The starting design is a 64-residue helical minibinder with no confidently predicted position on its target, the bacterial [ribosomal protein bS18]-alanine N-acetyltransferase. Every structure and every effect on binding described here comes from a computer model's assessment of the interface, not from experiment.

Target sequence: MRQIRKIEIKDKSTVLSLEHKIFKDPWSETLIKEQLTNECSINLYYLKDNMVCGYALSHNYLDFMEIQRIGVLREFRGENIGTKLLEYIESLCCELGIKKISLEVRESNENAIKTYNNFGFKVDSVRKKYYKKCPEDAILMSKSLS

Starting design: MTLSEEEVQRIIDELYERVKNSDDPEVIRAAARELAELERESGNLTPEMIRFAAELYRKLRKQQ

Co-folded model of the target and the binder:
Amino acid sequence: MRQIRKIEIKDKSTVLSLEHKIFKDPWSETLIKEQLTNECSINLYYLKDNMVCGYALSHNYLDFMEIQRIGVLREFRGENIGTKLLEYIESLCCELGIKKISLEVRESNENAIKTYNNFGFKVDSVRKKYYKKCPEDAILMSKSLS
Amino acid sequence: MTLSEEEVQRIIDELYERVKNSDDPEVIRAAARELAELERESGNLTPEMIRFAAELYRKLRKQQ
Repeated sequence: MRQIRKIEIKDKSTVLSLEHKIFKDPWSETLIKEQLTNECSINLYYLKDNMVCGYALSHNYLDFMEIQRIGVLREFRGENIGTKLLEYIESLCCELGIKKISLEVRESNENAIKTYNNFGFKVDSVRKKYYKKCPEDAILMSKSLS
Repeated sequence: MTLSEEEVQRIIDELYERVKNSDDPEVIRAAARELAELERESGNLTPEMIRFAAELYRKLRKQQ
């Protein structure tokens, strides 16, 4: 059974564990706590047979939705989990009347960039040395919703 | 392009002062857009930024 579910504060240690498995520059425990307890935050798990396979962390800025993080465990890549999380976020945006989704992605992350392009994101700009820990340029992308 | 922690804090302080002195929804919405852009420009999301985003969200929802 596949489902998307809201992440709750009690899941903090699970999110922290996923961060360390997926990213070379994981968020701190303090940052995760603030993300999970904040009313403007929209935080989602993707589950397959009750196993967390990936997650998305985002902020509702009313005029637009900013995706802060999308992570998929390595063993579940290639199953369109990132795309399904994006579809769910877009459907929430439509319900809330939000007209734009924005994100940033490491220039080297070719698979993610391809996924975002196929989902209808367009490149807005490139930021030099955007990522501080493990420095790298970022591709800033957005999708207009109408 | 990278902003130092001091530059980020200065911008946050400026946004806070702008919103503190105004009940105008357009000023608050502009601050939210600038905060989101600061996150995108700095490459460093902080707990303070998240708390401030929530404060802006609450102020706008209260006015609806």

Each mutant is made from, and compared with, the best design so far, called the template. Residues belong to the binder unless identified as the target's.

## Mutant 1: R40N

R40N is predicted to strengthen binding. The binder now adopts a defined pose, with N40 of helix 2 lying against target L140. A short, neutral amide may fit here more easily than a long, charged arginine, although there is no reliable earlier pose to compare. This mutant becomes the template.

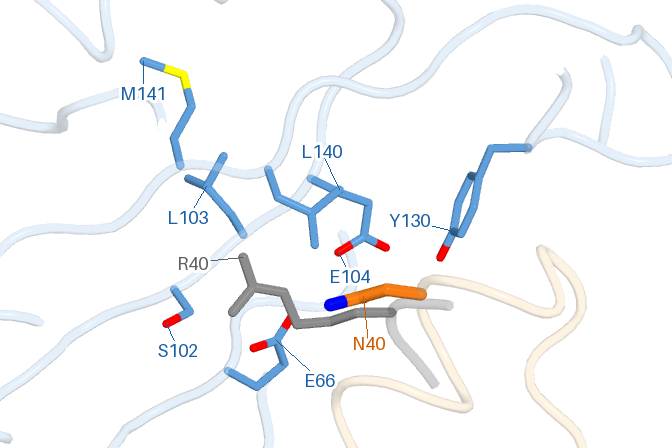
R40N near target E66, E104, Y130 and L140, with the old side chain in gray, the new one in orange and target residues in blue. In every panel, a dashed line is a polar contact in that particular model; the discussion ignores those that don't recur across predictions.

## Mutant 2: M1Y+L35D+P47R

M1Y+L35D+P47R scores far below the template and loses its defined pose. M1 and L35 only graze target K129 and Y61, respectively, whereas P47 in helix 3 rests on target L31 and E34. Replacing that compact ring with arginine could spoil the fit, but an aspartate in place of leucine could equally unsettle helix 2.

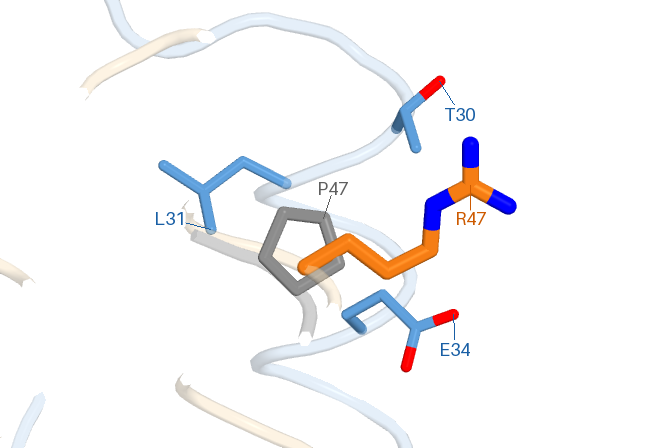
P47R beside target T30, L31 and E34.

## Mutant 3: R33K+L45M+Y57F

R33K+L45M+Y57F is predicted to weaken binding, and the pose becomes uncertain. In the template, R33 forms a salt bridge with target D63, loop residue L45 nestles against target W27, L31, H59 and Q68, and Y57 lies across target E39, C40, N60 and L62. Each substitution is conservative, so at least one site may need its exact shape or hydrogen-bonding groups.

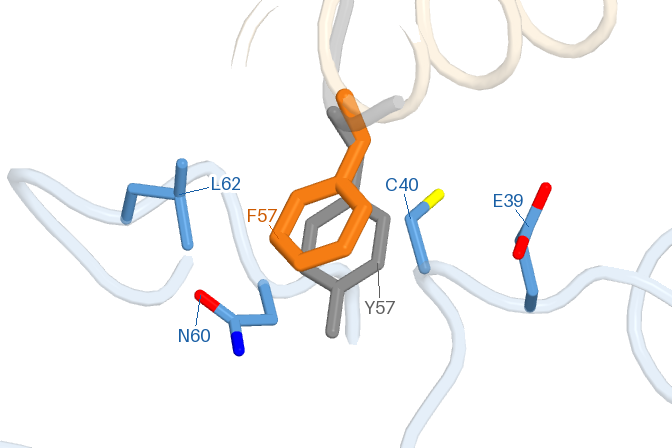
Y57F laid onto the template's pose, with target E39, C40, N60 and L62.

## Mutant 4: R33M

On its own, R33M scores far below the template, with no reliable placement. R33 in helix 2 both pairs with target D63 and leans on target F64. Methionine offers a long chain for packing but no charge, which suggests that the salt bridge is the important part.

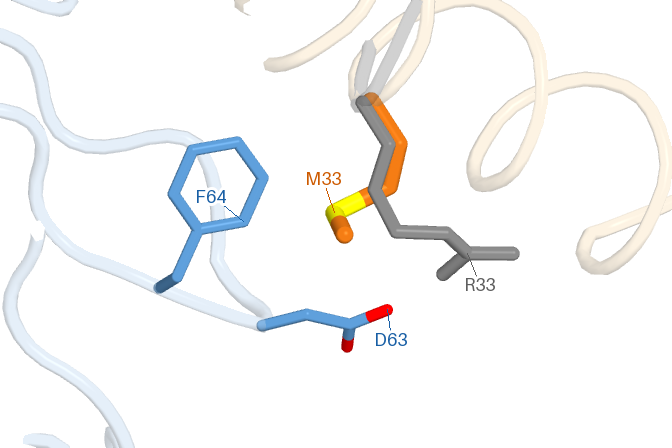
R33M laid onto the template's pose, beside target D63 and F64.

## Mutant 5: A32M

A32M is predicted to strengthen binding. Alanine at this helix 2 position reaches only target Y61, while methionine also reaches target L62, plausibly covering more of this hydrophobic loop.

Contacts shift elsewhere too. T2 meets target K132, E37 forms a salt bridge with target R127, E39 approaches the like-charged target E104, and R33 leaves target F64. M32 is carried forward.

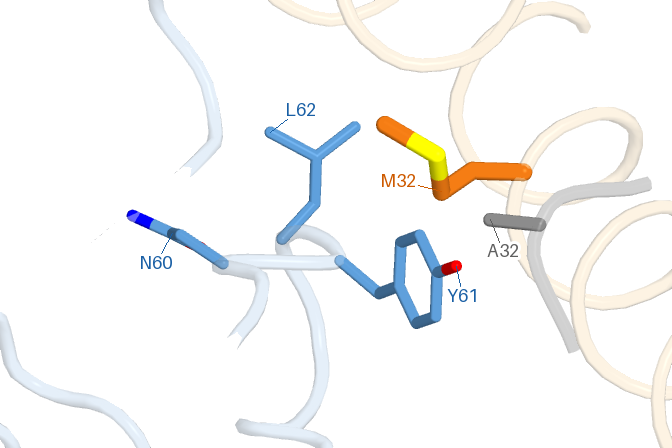
A32M beside target N60, Y61 and L62.

## Mutant 6: R33L+G43D+L60V

With R33L+G43D+L60V, predicted binding weakens sharply and the pose is lost. Leucine cannot maintain the salt bridge to target D63, and mutant 4 suggests that this could be enough to explain the result. Aspartate may also constrain the G43 loop near target Y130 and K132, and valine may fall short of target L62, which L60 touches.

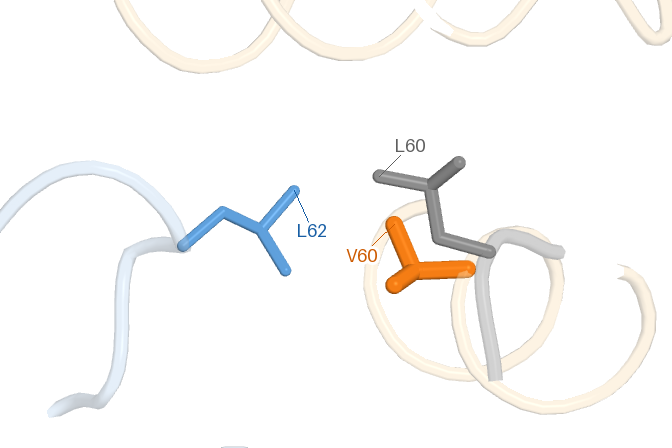
L60V laid onto the template's pose, next to target L62.

## Mutant 7: E37K

E37K scores far below the template and can no longer be placed with confidence. The substitution turns the helix 2 partner of target R127 from negative to positive. Either the lost salt bridge or a new repulsion could be responsible.

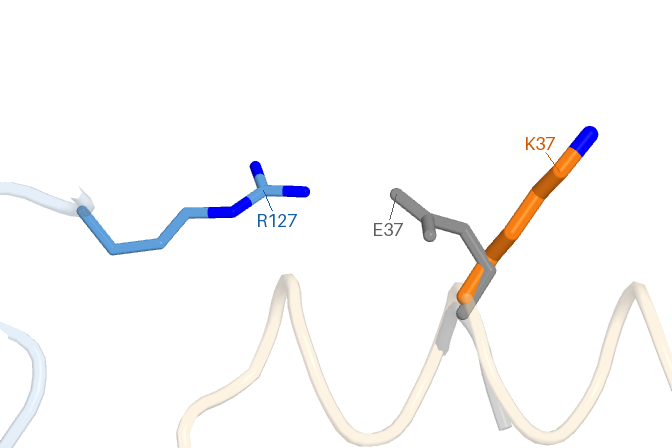
E37K laid onto the template's pose, near target R127.

## Mutant 8: I50Q

I50Q leaves predicted binding essentially unchanged. I50 in helix 3 packs among target L31, E34, Q35, N38 and H59. Glutamine still touches target L31 and E34, and adds a hydrogen bond to target Q35 and a backbone-mediated one to target N38. These bonds may offset the reduced packing, which includes T2 leaving target K132. The template keeps I50.

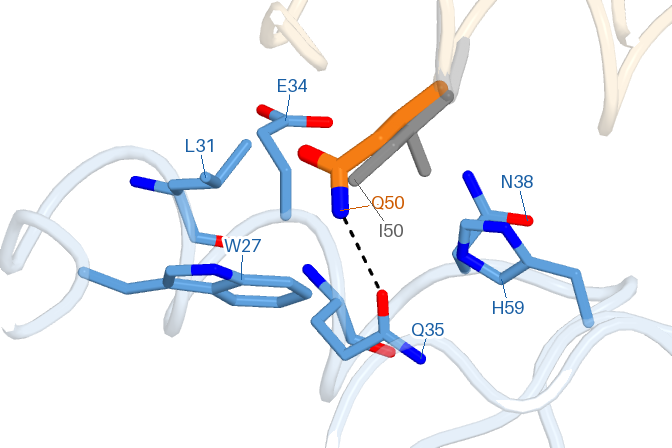
I50Q among target L31, E34, Q35, N38 and H59.

## Mutant 9: R29I+E39M+A54T

R29I+E39M+A54T is predicted to weaken binding greatly, leaving no dependable pose. R29I removes another salt bridge to target D63, E39M gives up hydrogen bonds to target Y61 and Q68, and A54T puts a branched side chain where alanine already meets target N38. Lost charge pairing and crowding are both plausible causes, and this mutant cannot separate them.

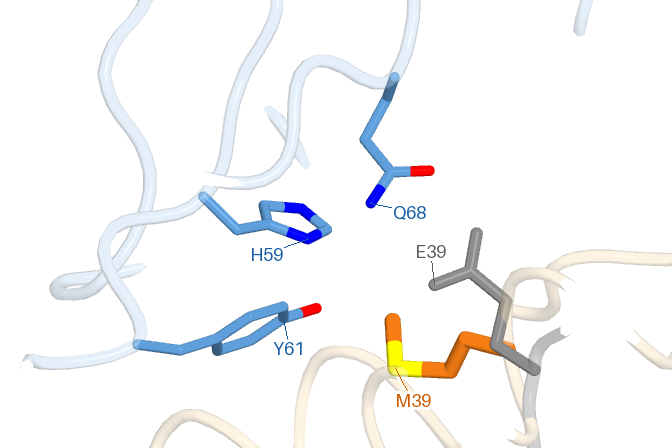
E39M near target H59, Y61 and Q68.

## Mutant 10: E39R+N40R+L45F

E39R+N40R+L45F scores below the template, although its contacts look attractive. R39 replaces the like-charge approach to target E104 with salt bridges to target E66 and E104. R40, restored from the starting design, pairs with target D124, and F45 keeps the same neighbors as leucine.

E37 loses its bridge to target R127, but the contacts do not clearly explain the decline. The cost of accommodating bulkier side chains may outweigh the new pairings.

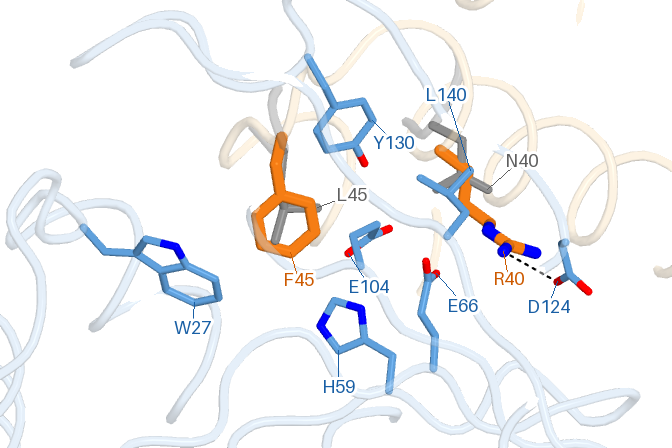
L45F and N40R with target W27, H59, E66, D124 and L140.

## Mutant 11: E37D

E37D scores level with the template, which is retained. The shorter aspartate loses the salt bridge to target R127 and makes no lasting target contact, while T2 slips off target K132. The bridge therefore seems dispensable, and the damage from E37K more likely comes from introducing a positive charge.

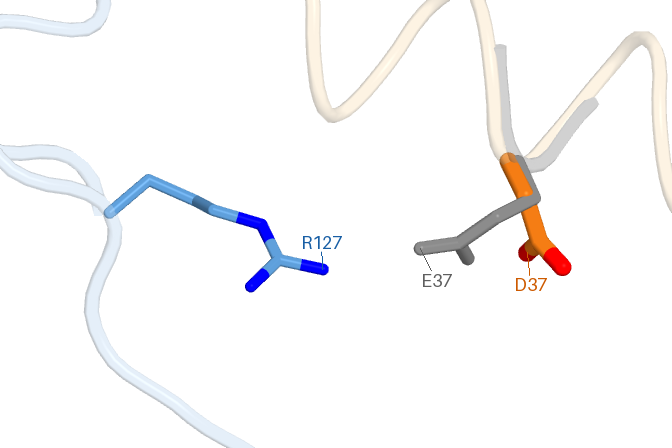
E37D near target R127.

## Mutant 12: T2R+R51Q+L60F

Predicted binding strengthens with T2R+R51Q+L60F. Near the N-terminus, R2 still lies against target K132 but lacks threonine's hydrogen bond to it. In helix 3, Q51 exchanges a salt bridge with target E34 for a hydrogen bond, and F60 presents an aromatic ring to target L62.

Elsewhere, E37 parts from target R127 and E39 moves away from target E104. Broader hydrophobic contact or relief of repulsion could help, but no substitution can be credited alone. All three enter the template.

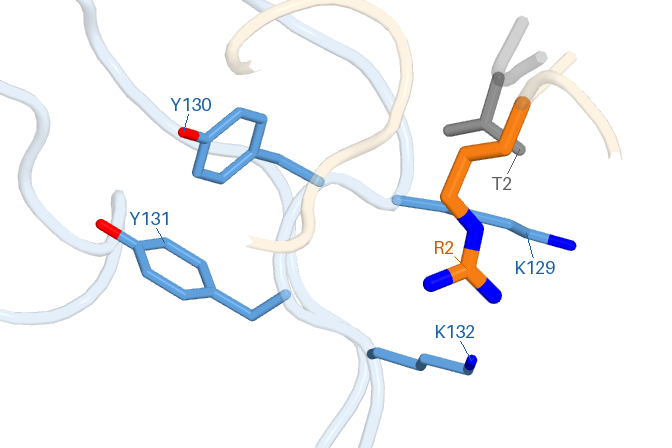
T2R beside target K129, Y130, Y131 and K132.

## Mutant 13: R2A+E39R+R58P

R2A+E39R+R58P falls far below the template in score, and no clear pose remains. R2A shortens the side chain resting on target K132, and E39R replaces the hydrogen-bond partner of target Y61 and Q68. R58P removes a salt bridge to target E39 and puts proline inside helix 3. Helix distortion is a likely contributor, though it is not tested separately.

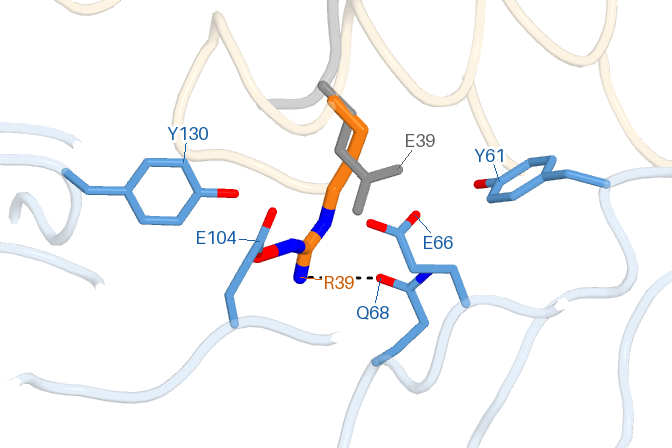
E39R near target Y61, E66, Q68, E104 and Y130.

## Mutant 14: E41R

E41R makes no appreciable difference to predicted binding and is not adopted. Both side chains only brush target R127 from helix 2, so this position is probably too peripheral for its charge to matter much.

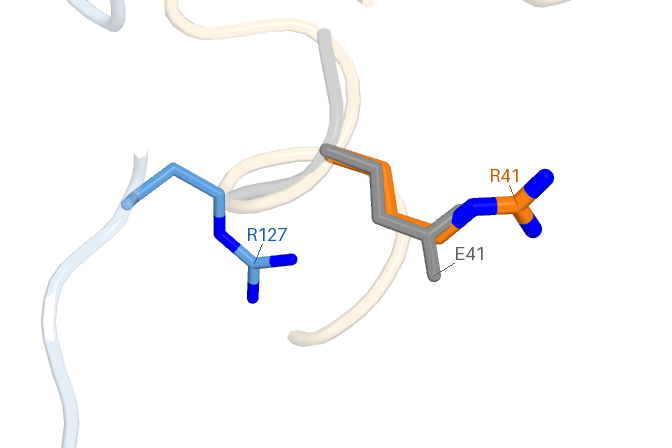
E41R near target R127.

## Mutant 15: E39S+E41R+A54G

E39S+E41R+A54G scores above the template and replaces it. S39 gives up the hydrogen bonds to target Y61 and Q68 and merely skims target Y130. G54 forms a backbone hydrogen bond with target N38, which alanine only touches lightly in the preceding template.

R41 stays peripheral and is neutral when introduced alone, so the gain probably comes from one or both of the smaller residues. They may let the helices settle closer to the target.

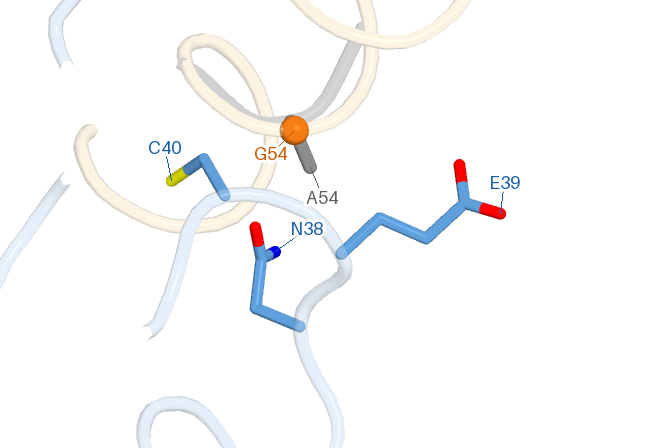
A54G beside target N38, E39 and C40.

## Mutant 16: A30Q+F52M+Q63N

A30Q+F52M+Q63N scores about the same as the template, which stands. None of these positions in helices 2 and 3 holds a persistent target contact before or after substitution. N40 gains a backbone hydrogen bond with target R127, without evident benefit.

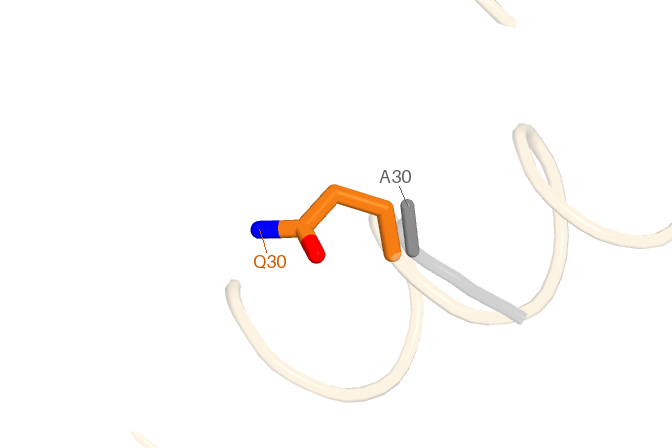
A30Q, with no target residue close enough to be drawn.

## Mutant 17: A30Q+L38A+F52M

Predicted binding holds steady with A30Q+L38A+F52M, and the template is kept. Like positions 30 and 52, position 38 has no stable target contact with either side chain. R41 drifts toward the like-charged target R127 at no apparent cost.

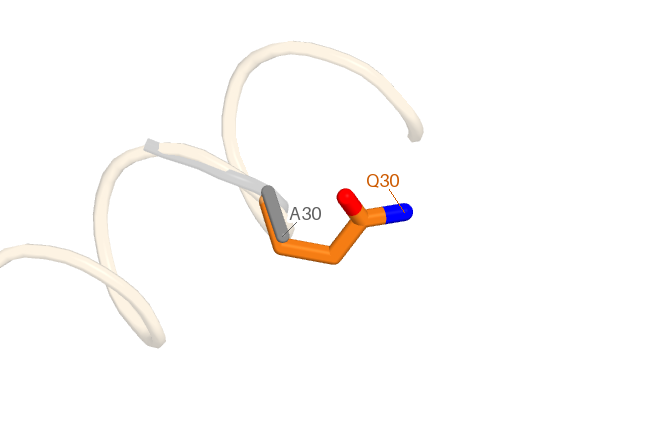
A30Q in this mutant, again with no target residue within drawing range.

## The final design

Mutant 15 is the best overall, scoring far above the starting design with a confidently predicted interface. It carries T2R+A32M+E39S+R40N+E41R+R51Q+A54G+L60F.

Final sequence: MRLSEEEVQRIIDELYERVKNSDDPEVIRAAMRELAELSNRSGNLTPEMIQFAGELYRKFRKQQ

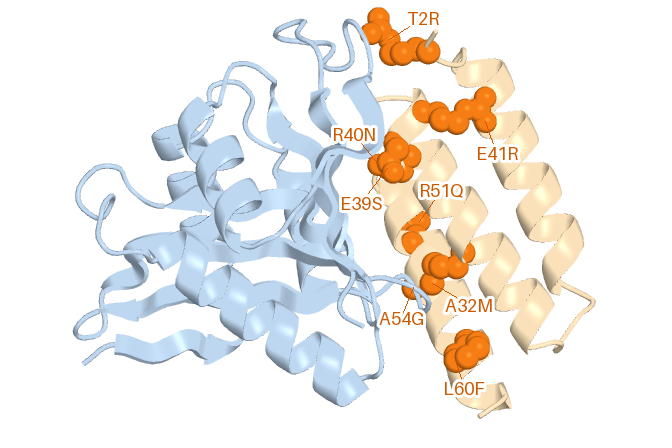
The final complex, with the target in pale blue, the binder in pale orange and side chains that differ from the start as orange spheres.

## What the target favors

The predictions favor a binder that grips the target's Y61 to F64 loop with both charge and hydrophobic packing. R29 and R33 pair with target D63, while M32, A36, Y57 and F60 cover the nonpolar side chains around it. Single substitutions support arginine at 33 and methionine at 32 most directly.

Nearby, L45 rests on target W27, and P47, I50 and Q51 line the target helix bearing L31 and E34, with glutamine an acceptable alternative at 50. R58 pairs with target E39, and R2 reaches target K129 and K132. Neutral asparagine is preferred to arginine at 40. Small residues at 39 and 54 also appear favorable, though the evidence comes only from combined substitutions.

The models argue against removing the charge at 33, placing lysine at 37 and, less directly, putting proline within helix 3 or adding bulk at 39, 40 and 45 together. Positions 30, 38, 41, 52 and 63 tolerate the changes tried. Across these mutants, a close fit appears to count for more than additional salt bridges.